Engineer: The target is the type I-E CRISPR-associated endoribonuclease Cas2 from Pseudomonadota.

Target sequence: MSMTIVITRDVEDRYRGFLLSCMPELSPGVYASSNLSRGIRDRLWEVVSDWHSQLRRGSVSMIYEDKNQPSGLMVESVGAPAREIVDFDGFYVSLKRN

Starting minibinder: SNLRPKTLREYLDDVLQLVHEFIEEHAGDRAEELKAEFDRFVEENSDDLEAVVNYANEMVESIYKEYPSPSALQSMRAIADIAQWLLNKYQAQ

A model of the two together, with the target as the first chain:
């Protein structure tokens, strides 16, 4: 069991309808669940990514626990510069990639 | 290296796997029976995506109604939405 968070910004209404069906909206554009399997999480991201590739508006980020990452978190994004959390001499900082 | 686009069959196989995992997680000692029933329907209707998606949703819903739980409800809704997206994507209107 792990936490998944999805954050949307300036996207079409279909994203909200889709995400609300299986994830509570904690504040405008912020969705979270601790009950999604990895398979479902990955398929949700495929849907969102597909929509964004066609609609090309706004941004969506998905954050979930991943012990292979330095911070323990994975961040996936469409529509915004990718961010990476790195260990910078004992401090976790967020860097833009590219 | 650039990843190639997934095919309809690959997306469908992923949806079918979600249904299998749902059955295994929620159907208790009926899991093997229901997976076999599901697989037989899919094989018999493999060229009719809409029929497969509808049956998948009916199977998942029937299991949820017999064995309700918050996680089953959430998974059922997610599977239904993902399967509908697949149908919309590959059953062009």
């Amino acid at each position: 069991m792990s936490m998944t968070i999805v954050i949307t910004r300036d996207v079409e209404d279909r994203y909200r309808g889709f995400l609300l069906s299986c994830m509570p909206e904690l504040s405008p554009g912020v969705y979270a669940s601790s009950n999604l399997s990895r398979g479902i999480r990955d398929r949700l991201w495929e849907v969102v990514s597909d929509w964004h590739s066609q609609l090309r508006r706004g941004s969506v980020s998905m954050i979930y626990e991943d012990k292979n990452q330095p911070s323990g978190l994975m961040v996936e994004s469409v529509g915004a510069p990718a961010r990476e959390i790195v260990d910078f001499d004992g401090f976790y900082v967020s860097l833009k990639r590219n | 290296s650039n990843l190639r686009p997934k095919t309809l069959r690959e997306y469908l196989d992923d949806v079918l796997q979600l249904v299998h995992e749902f059955i295994e997680e929620h159907a208790g000692d009926r899991a093997e029976e229901l997976k076999a029933e599901f697989d037989r329907f899919v094989e018999e209707n493999s060229d009719d995506l809409e029929a497969v998606v509808n049956y998948a949703n009916e199977m998942v819903e029937s299991i949820y109604k017999e064995y309700p739980s918050p996680s089953a409800l959430q998974s059922m809704r997610a599977i239904a939405d993902i399967a509908q997206w697949l149908l919309n994507k590959y059953q062009a209107q």

Analyst: Every structure and outcome here is a computed prediction, without experimental confirmation.

Engineer: The first trial is K6L/L18M/Q74W/S75F. Binder Lys6 salt-bridges target Glu46, Leu18 rests on target Gly39, Ile40 and Arg43, Gln74 hydrogen-bonds to target Cys22, Ser33 and Asn35, and Ser75 grazes target Ile40. Does this strengthen the hold?

Analyst: No, predicted binding gets much weaker, with no reliable placement. Trading polar partners for hydrophobic bulk may be responsible.

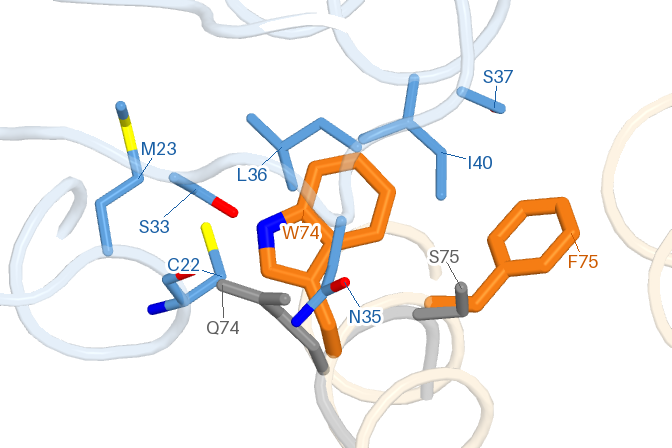
Q74W and S75F overlaid on the earlier pose near target Cys22, Asn35 and Ile40, with old side chains gray, new ones orange and target residues blue. Throughout, dashed lines are the polar contacts of just the one model drawn; the text follows the consensus of the predictions, so the two can differ.

Engineer: In L18Y/A78R/D81P/I82V, Leu18 changes alongside binder helix 4, where Ala78 touches target Cys22 and Ile40, Asp81 target Phe18 and Ser21, and Ile82 target Arg43 and Leu44. Would this bind less well than the starting design?

Analyst: Yes, far less well in the prediction, and its position is uncertain. Proline could disrupt the helix, and arginine could crowd alanine's spot.

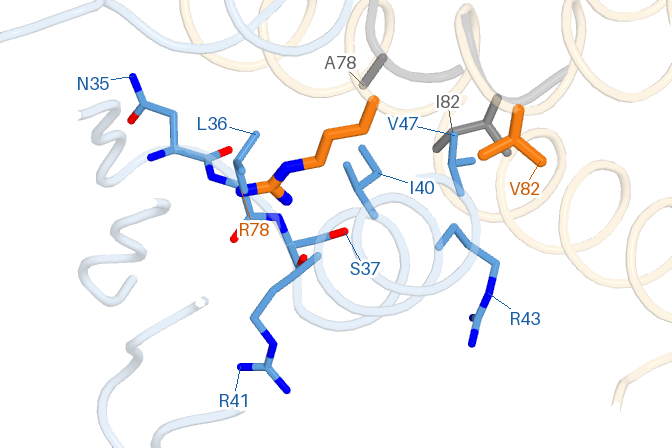
A78R and I82V overlaid on the earlier pose near target Ile40, Arg43 and Val47.

Engineer: K6V/D14E/D81Q/K89E alters Lys6, Asp81 and the salt bridges from binder Asp14 to target Arg43 and binder Lys89 to target Asp50. I need at least the starting design's binding. Does this clear that bar?

Analyst: No, it is predicted to fall far short, without a dependable pose. Valine cannot pair with target Glu46, and Glu89 might repel target Asp50.

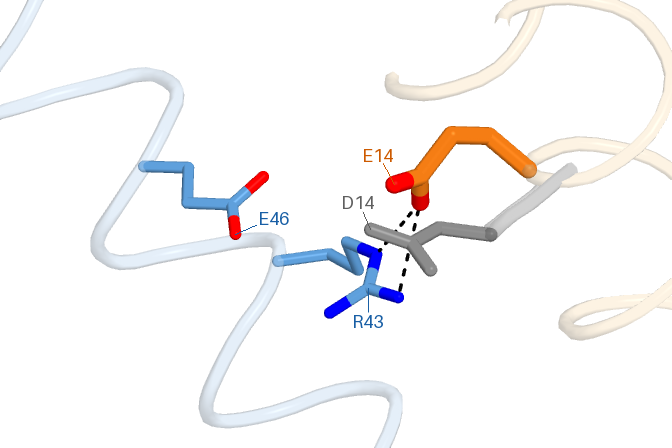
D14E beside target Arg43 and Glu46.

Engineer: K6M/D14S/S75Y/D81E replaces the binder's salt-bridging Lys6 and Asp14, Ser75 beside target Ile40, and Asp81 beside target Ser21. Would that compromise the hold?

Analyst: Yes, severely, the prediction says. Binder Met6 reaches target Glu46 and Asp50, Ser14 hydrogen-bonds to target Glu46, and Tyr75 meets target Ser37 and Ile40. That apparently cannot offset losing the salt bridges, position 81's hydrogen bond and packing on target Cys22.

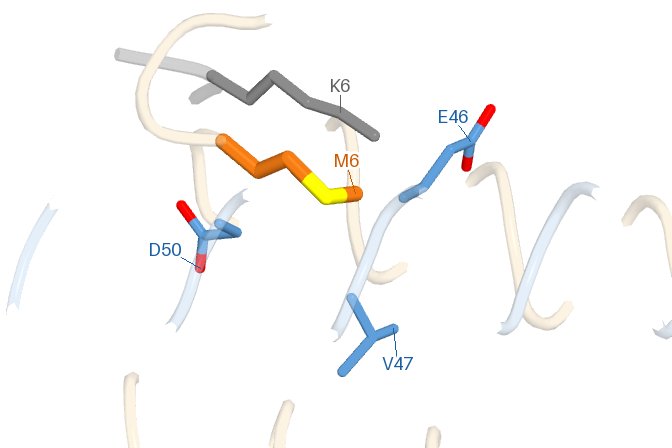
K6M near target Glu46, Val47 and Asp50, with the old binder overlaid on the new pose.

Engineer: Binder Tyr11, in helix 1, brushes target Glu46, while Ala78 nestles against target Cys22 and Ile40. Does Y11Q/A78L strengthen binding?

Analyst: No, predicted binding drops sharply, and no trustworthy arrangement emerges. Leucine may be too large there, or losing tyrosine may unsettle the binder.

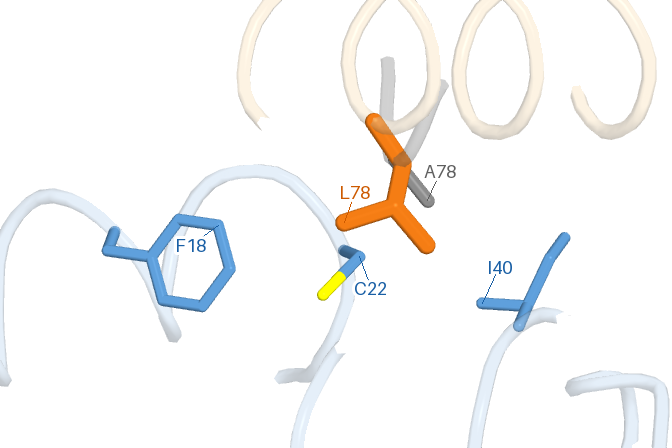
A78L near target Phe18, Cys22 and Ile40.

Engineer: Is Y11L/A78G, at those same positions, an improvement?

Analyst: No, a large predicted regression. Binder Leu11 still skims target Glu46 and Gln74 gains packing on target Asn35, but Gly78 hardly reaches target Cys22 and Ile40. Losing either alanine's methyl or tyrosine's ring could matter.

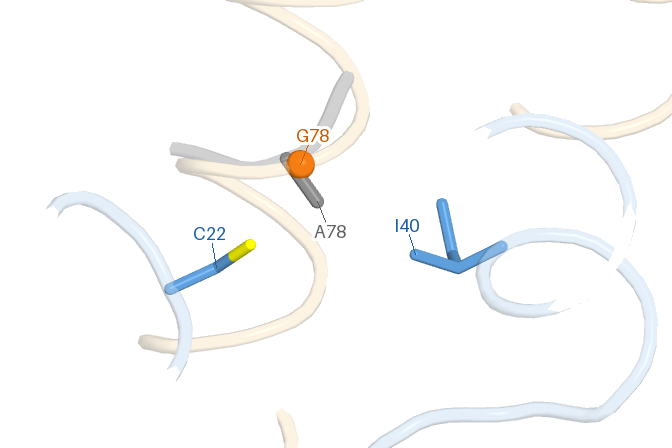
A78G beside target Cys22 and Ile40.

Engineer: K6G/S75P changes the binder's loop lysine, paired with target Glu46, and its helical serine near target Ile40. Does the hold strengthen?

Analyst: No, it is predicted to weaken greatly, with the docking unresolved. Glycine cannot form the salt bridge, and proline may distort helix 4.

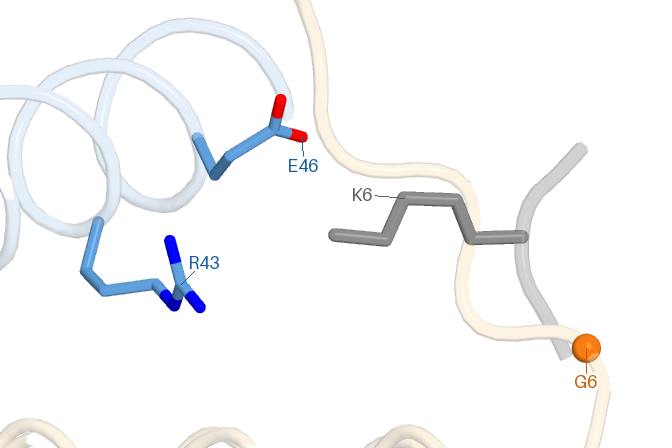
K6G near target Arg43 and Glu46.

Engineer: Binder Asp81 contacts target Phe18 and Ser21, and Ile82 lies against target Arg43 and Leu44. Would D81N/I82A bind less well?

Analyst: Yes, much less well by prediction, with no convincing pose. Asparagine can still hydrogen-bond, so I suspect the lost isoleucine packing, though neither mutation is isolated.

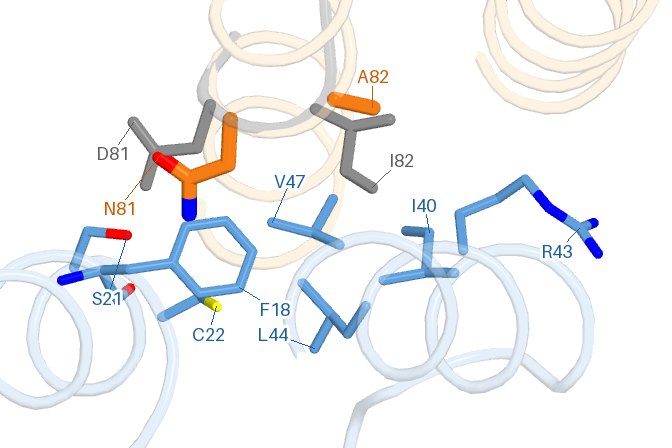
I82A and D81N overlaid on the earlier pose near target Phe18, Ser21, Arg43 and Leu44.

Engineer: S75L/D81Y enlarges the binder residues beside target Ile40 and Ser21. Does it at least match the starting design?

Analyst: No, predicted binding falls well short, and the placement is unreliable. This face of helix 4 may lack room for such bulk.

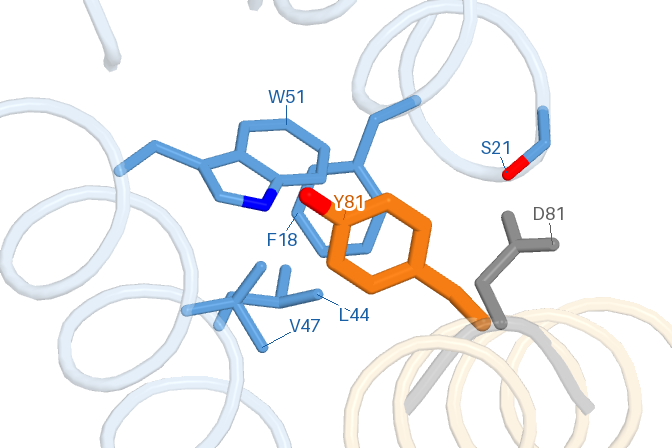
D81Y overlaid on the earlier pose near target Phe18, Ser21 and Trp51.

Engineer: Binder Lys6 pairs with target Glu46, which Tyr11 just touches. Would K6R/Y11F compromise the hold?

Analyst: Yes, the predicted loss is large. Yet binder Arg6 keeps the salt bridge and Phe11 packs against target Glu46, so the contacts don't explain it. The starting design remains the current lead.

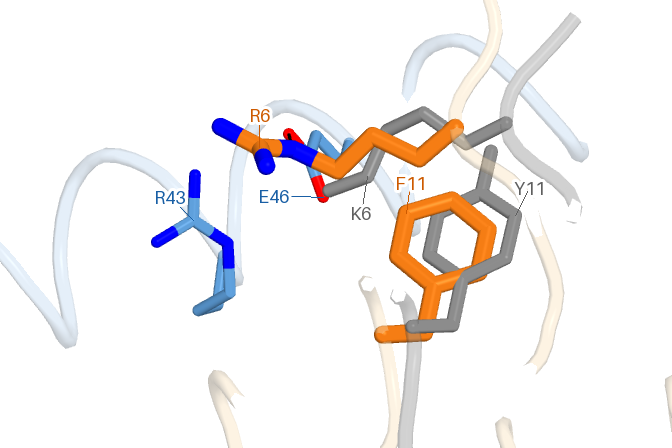
K6R and Y11F beside target Arg43 and Glu46.

Engineer: Binder Arg9 in helix 1 and Met59 in helix 3 make no consistent target contact. Does R9Q/M59I strengthen binding?

Analyst: Yes, predicted binding is stronger, making this the current lead. Neither replacement makes steady contact either, so any benefit is presumably indirect, perhaps through the binder's fold or charge.

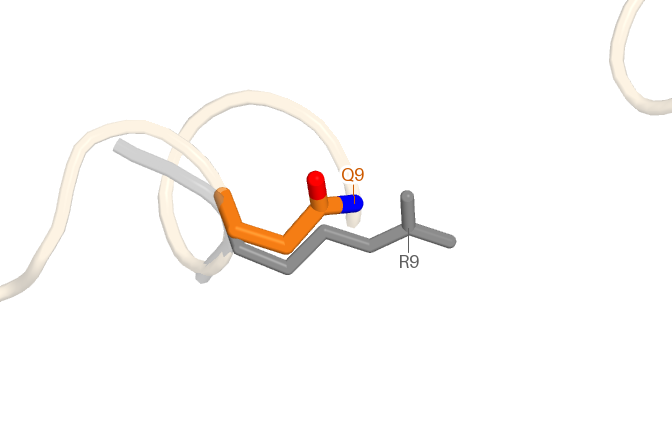
R9Q, with no target residue close enough to draw.

Engineer: On that lead, E25Q/D81S changes binder Glu25, which has no steady partner, and Asp81, against target Phe18 and Ser21. Is that an improvement?

Analyst: No, predicted binding is neither better nor worse, so the current lead stays. Binder Ser81 keeps the packing and hydrogen bond, and Ile82 gains contact with target Phe18. A small hydrogen-bonding side chain seems sufficient at 81.

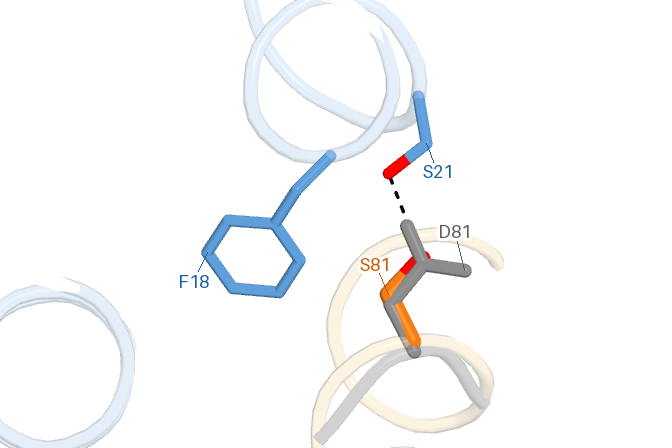
D81S beside target Phe18 and Ser21.

Engineer: I23A/E25Q/S71E/D81S repeats that pair and adds binder Ile23, without steady target contact, and Ser71, against target Asn35. Does it strengthen the hold?

Analyst: Yes, greatly in the prediction, and all these mutations enter the current lead. Binder Glu71 and Ser81 keep their positions' contacts, and Gln25 grazes target Ser37. Binder Gln17 now meets target Gly39 and hydrogen-bonds to target Arg43, while Glu21 hydrogen-bonds to target Ser37. Some contacts go, including binder Leu18 with target Arg43 and binder Arg77 with target Ser21. Ala23 makes no steady contact but might let helix 1 settle differently.

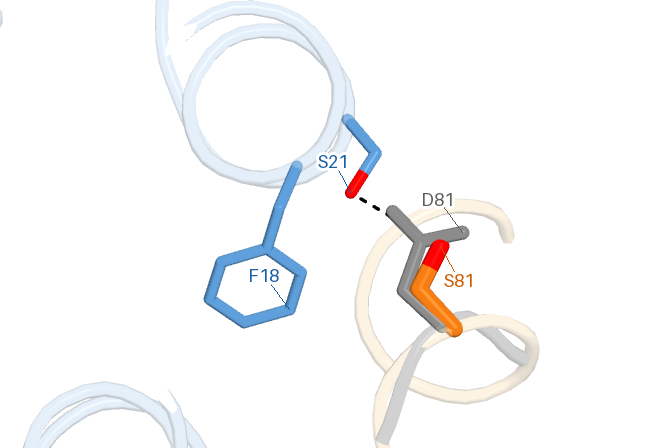
D81S with target Phe18 and Ser21.

Engineer: Binder Leu18 now rests on target Gly39 and Ile40, and Glu71 on target Asn35. Would L18F/E71Y bind less well than the current lead?

Analyst: Yes, far less well, as modelled. Binder Tyr71 adds a backbone hydrogen bond to target Asn35, but Phe18 trades leucine's partners for target Arg43, and Gln74 loses its bond to target Ser21's backbone. The ring at 18 may fit poorly against Gly39.

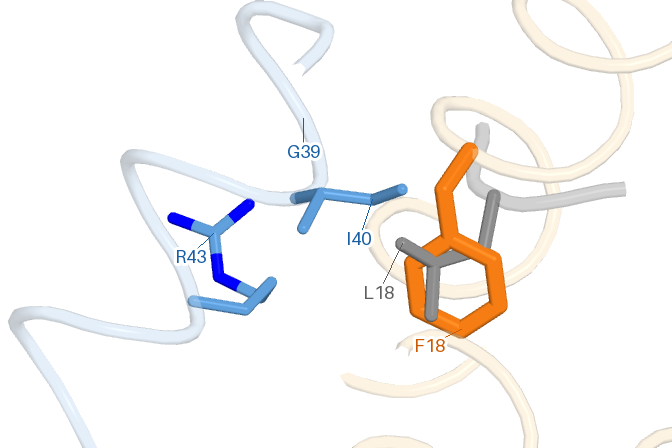
L18F near target Gly39, Ile40 and Arg43.

Engineer: Binder Ala78 touches target Cys22 and Ile40 and shares a backbone hydrogen bond with target Ser21, while terminal Gln93 has no steady partner. Does A78G/Q93R at least equal the current lead?

Analyst: Yes, it is predicted to match it, without replacing it. Binder Gly78 loses the packing but keeps the backbone bond, so the methyl seems dispensable here. That casts suspicion on Y11L in the earlier Y11L/A78G loss, though the background differs.

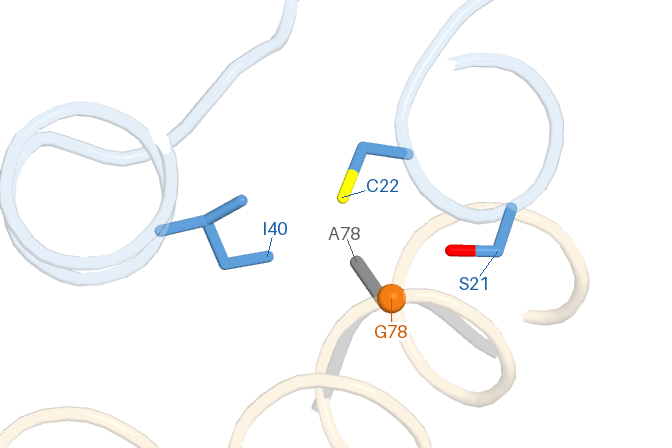
A78G beside target Ser21, Cys22 and Ile40.

Engineer: Q25E/E71S restores the original binder residues where Gln25 brushes target Ser37 and Glu71 meets target Asn35. Would that compromise the hold?

Analyst: Unlikely; the predicted hold stays about the same, and the current lead stands. Binder Ser71 still touches target Asn35, while Glu25 has no steady contact. The earlier gain therefore probably involves I23A, perhaps together with D81S, though I23A is never tried alone.

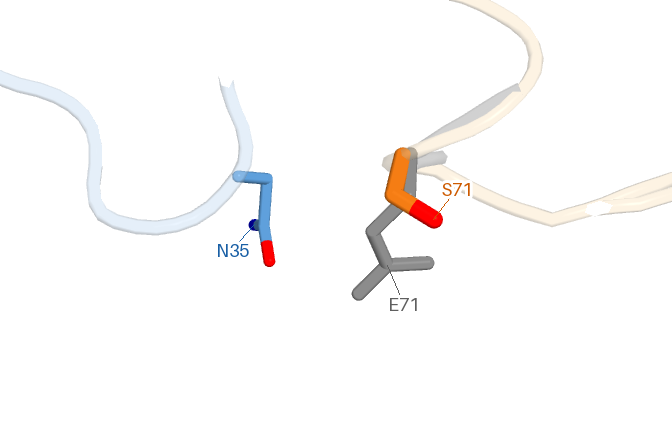
E71S beside target Asn35.

Engineer: Binder Lys6 pairs with target Glu46, Ile79 touches target Ile40, Ser81 meets target Phe18 and Ser21, and Trp85 covers target Glu46, Val47 and Asp50. Does K6Q/I79T/S81D/W85F strengthen binding?

Analyst: No, predicted binding gets much weaker, and the binder sits differently. Its Gln6 moves to target Arg38 and Gly39, Asp81 and Phe85 both meet target Arg43, and Thr79 loses contact. Removing the lysine's charge and shrinking hydrophobic side chains plausibly undoes the original fit.

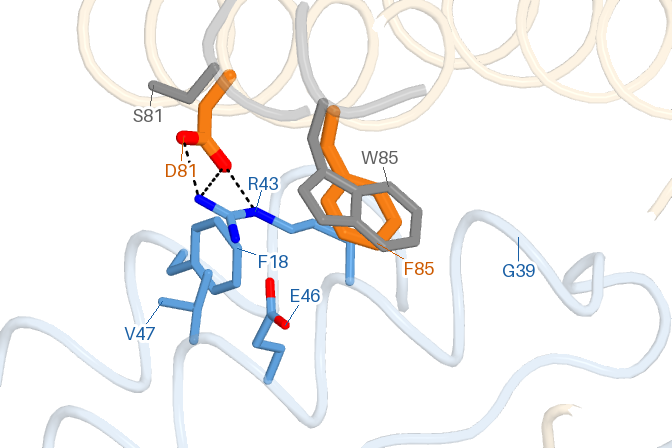
W85F and S81D near target Phe18, Arg43 and Val47, with the old binder overlaid on the new pose.

Engineer: Which design is best overall?

Analyst: The one carrying R9Q/I23A/E25Q/M59I/S71E/D81S, predicted to bind far better than the start, with a confidently modelled interface.

Its sequence: SNLRPKTLQEYLDDVLQLVHEFAEQHAGDRAEELKAEFDRFVEENSDDLEAVVNYANEIVESIYKEYPSPEALQSMRAIASIAQWLLNKYQAQ

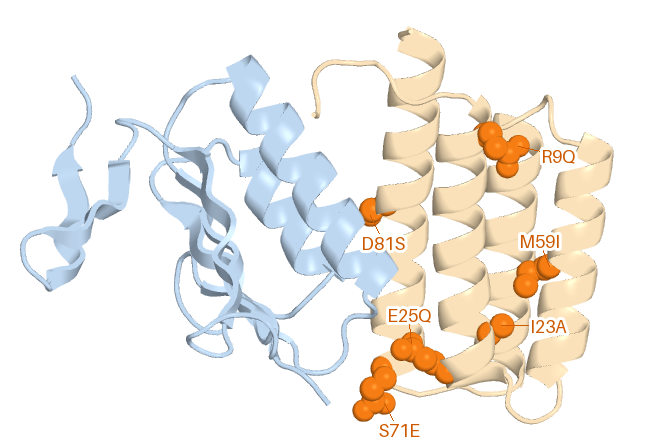
The whole final complex, with target pale blue, binder pale orange and side chains that differ from the start as orange spheres.

Engineer: What does this target want from a binder?

Analyst: The predictions favor a hydrophobic center on binder helices 1 and 4. Leu18, Ile79 and Ile82 cover target Ile40, with Ile82 also reaching target Phe18, and Trp85 lies over target Val47. Around them, binder Lys6, Asp14 and Lys89 complement the charges of target Glu46, Arg43 and Asp50. Binder Gln17 and Glu21 hydrogen-bond to target Arg43 and Ser37, and Gln74 to the backbone of target Leu20 and Ser21.

Small residues suit binder position 78, alanine or glycine, and position 81, serine or aspartate, where it hydrogen-bonds to target Ser21. Keep binder Tyr11 and the lead's Gln9, Ala23 and Ile59, despite their little or no target contact.

The predictions discourage added bulk at binder positions 18, 75, 78 and 81, proline in helix 4, smaller residues at 82 and 85, and broken salt bridges. Every trial combines mutations, so these individual preferences remain inferences.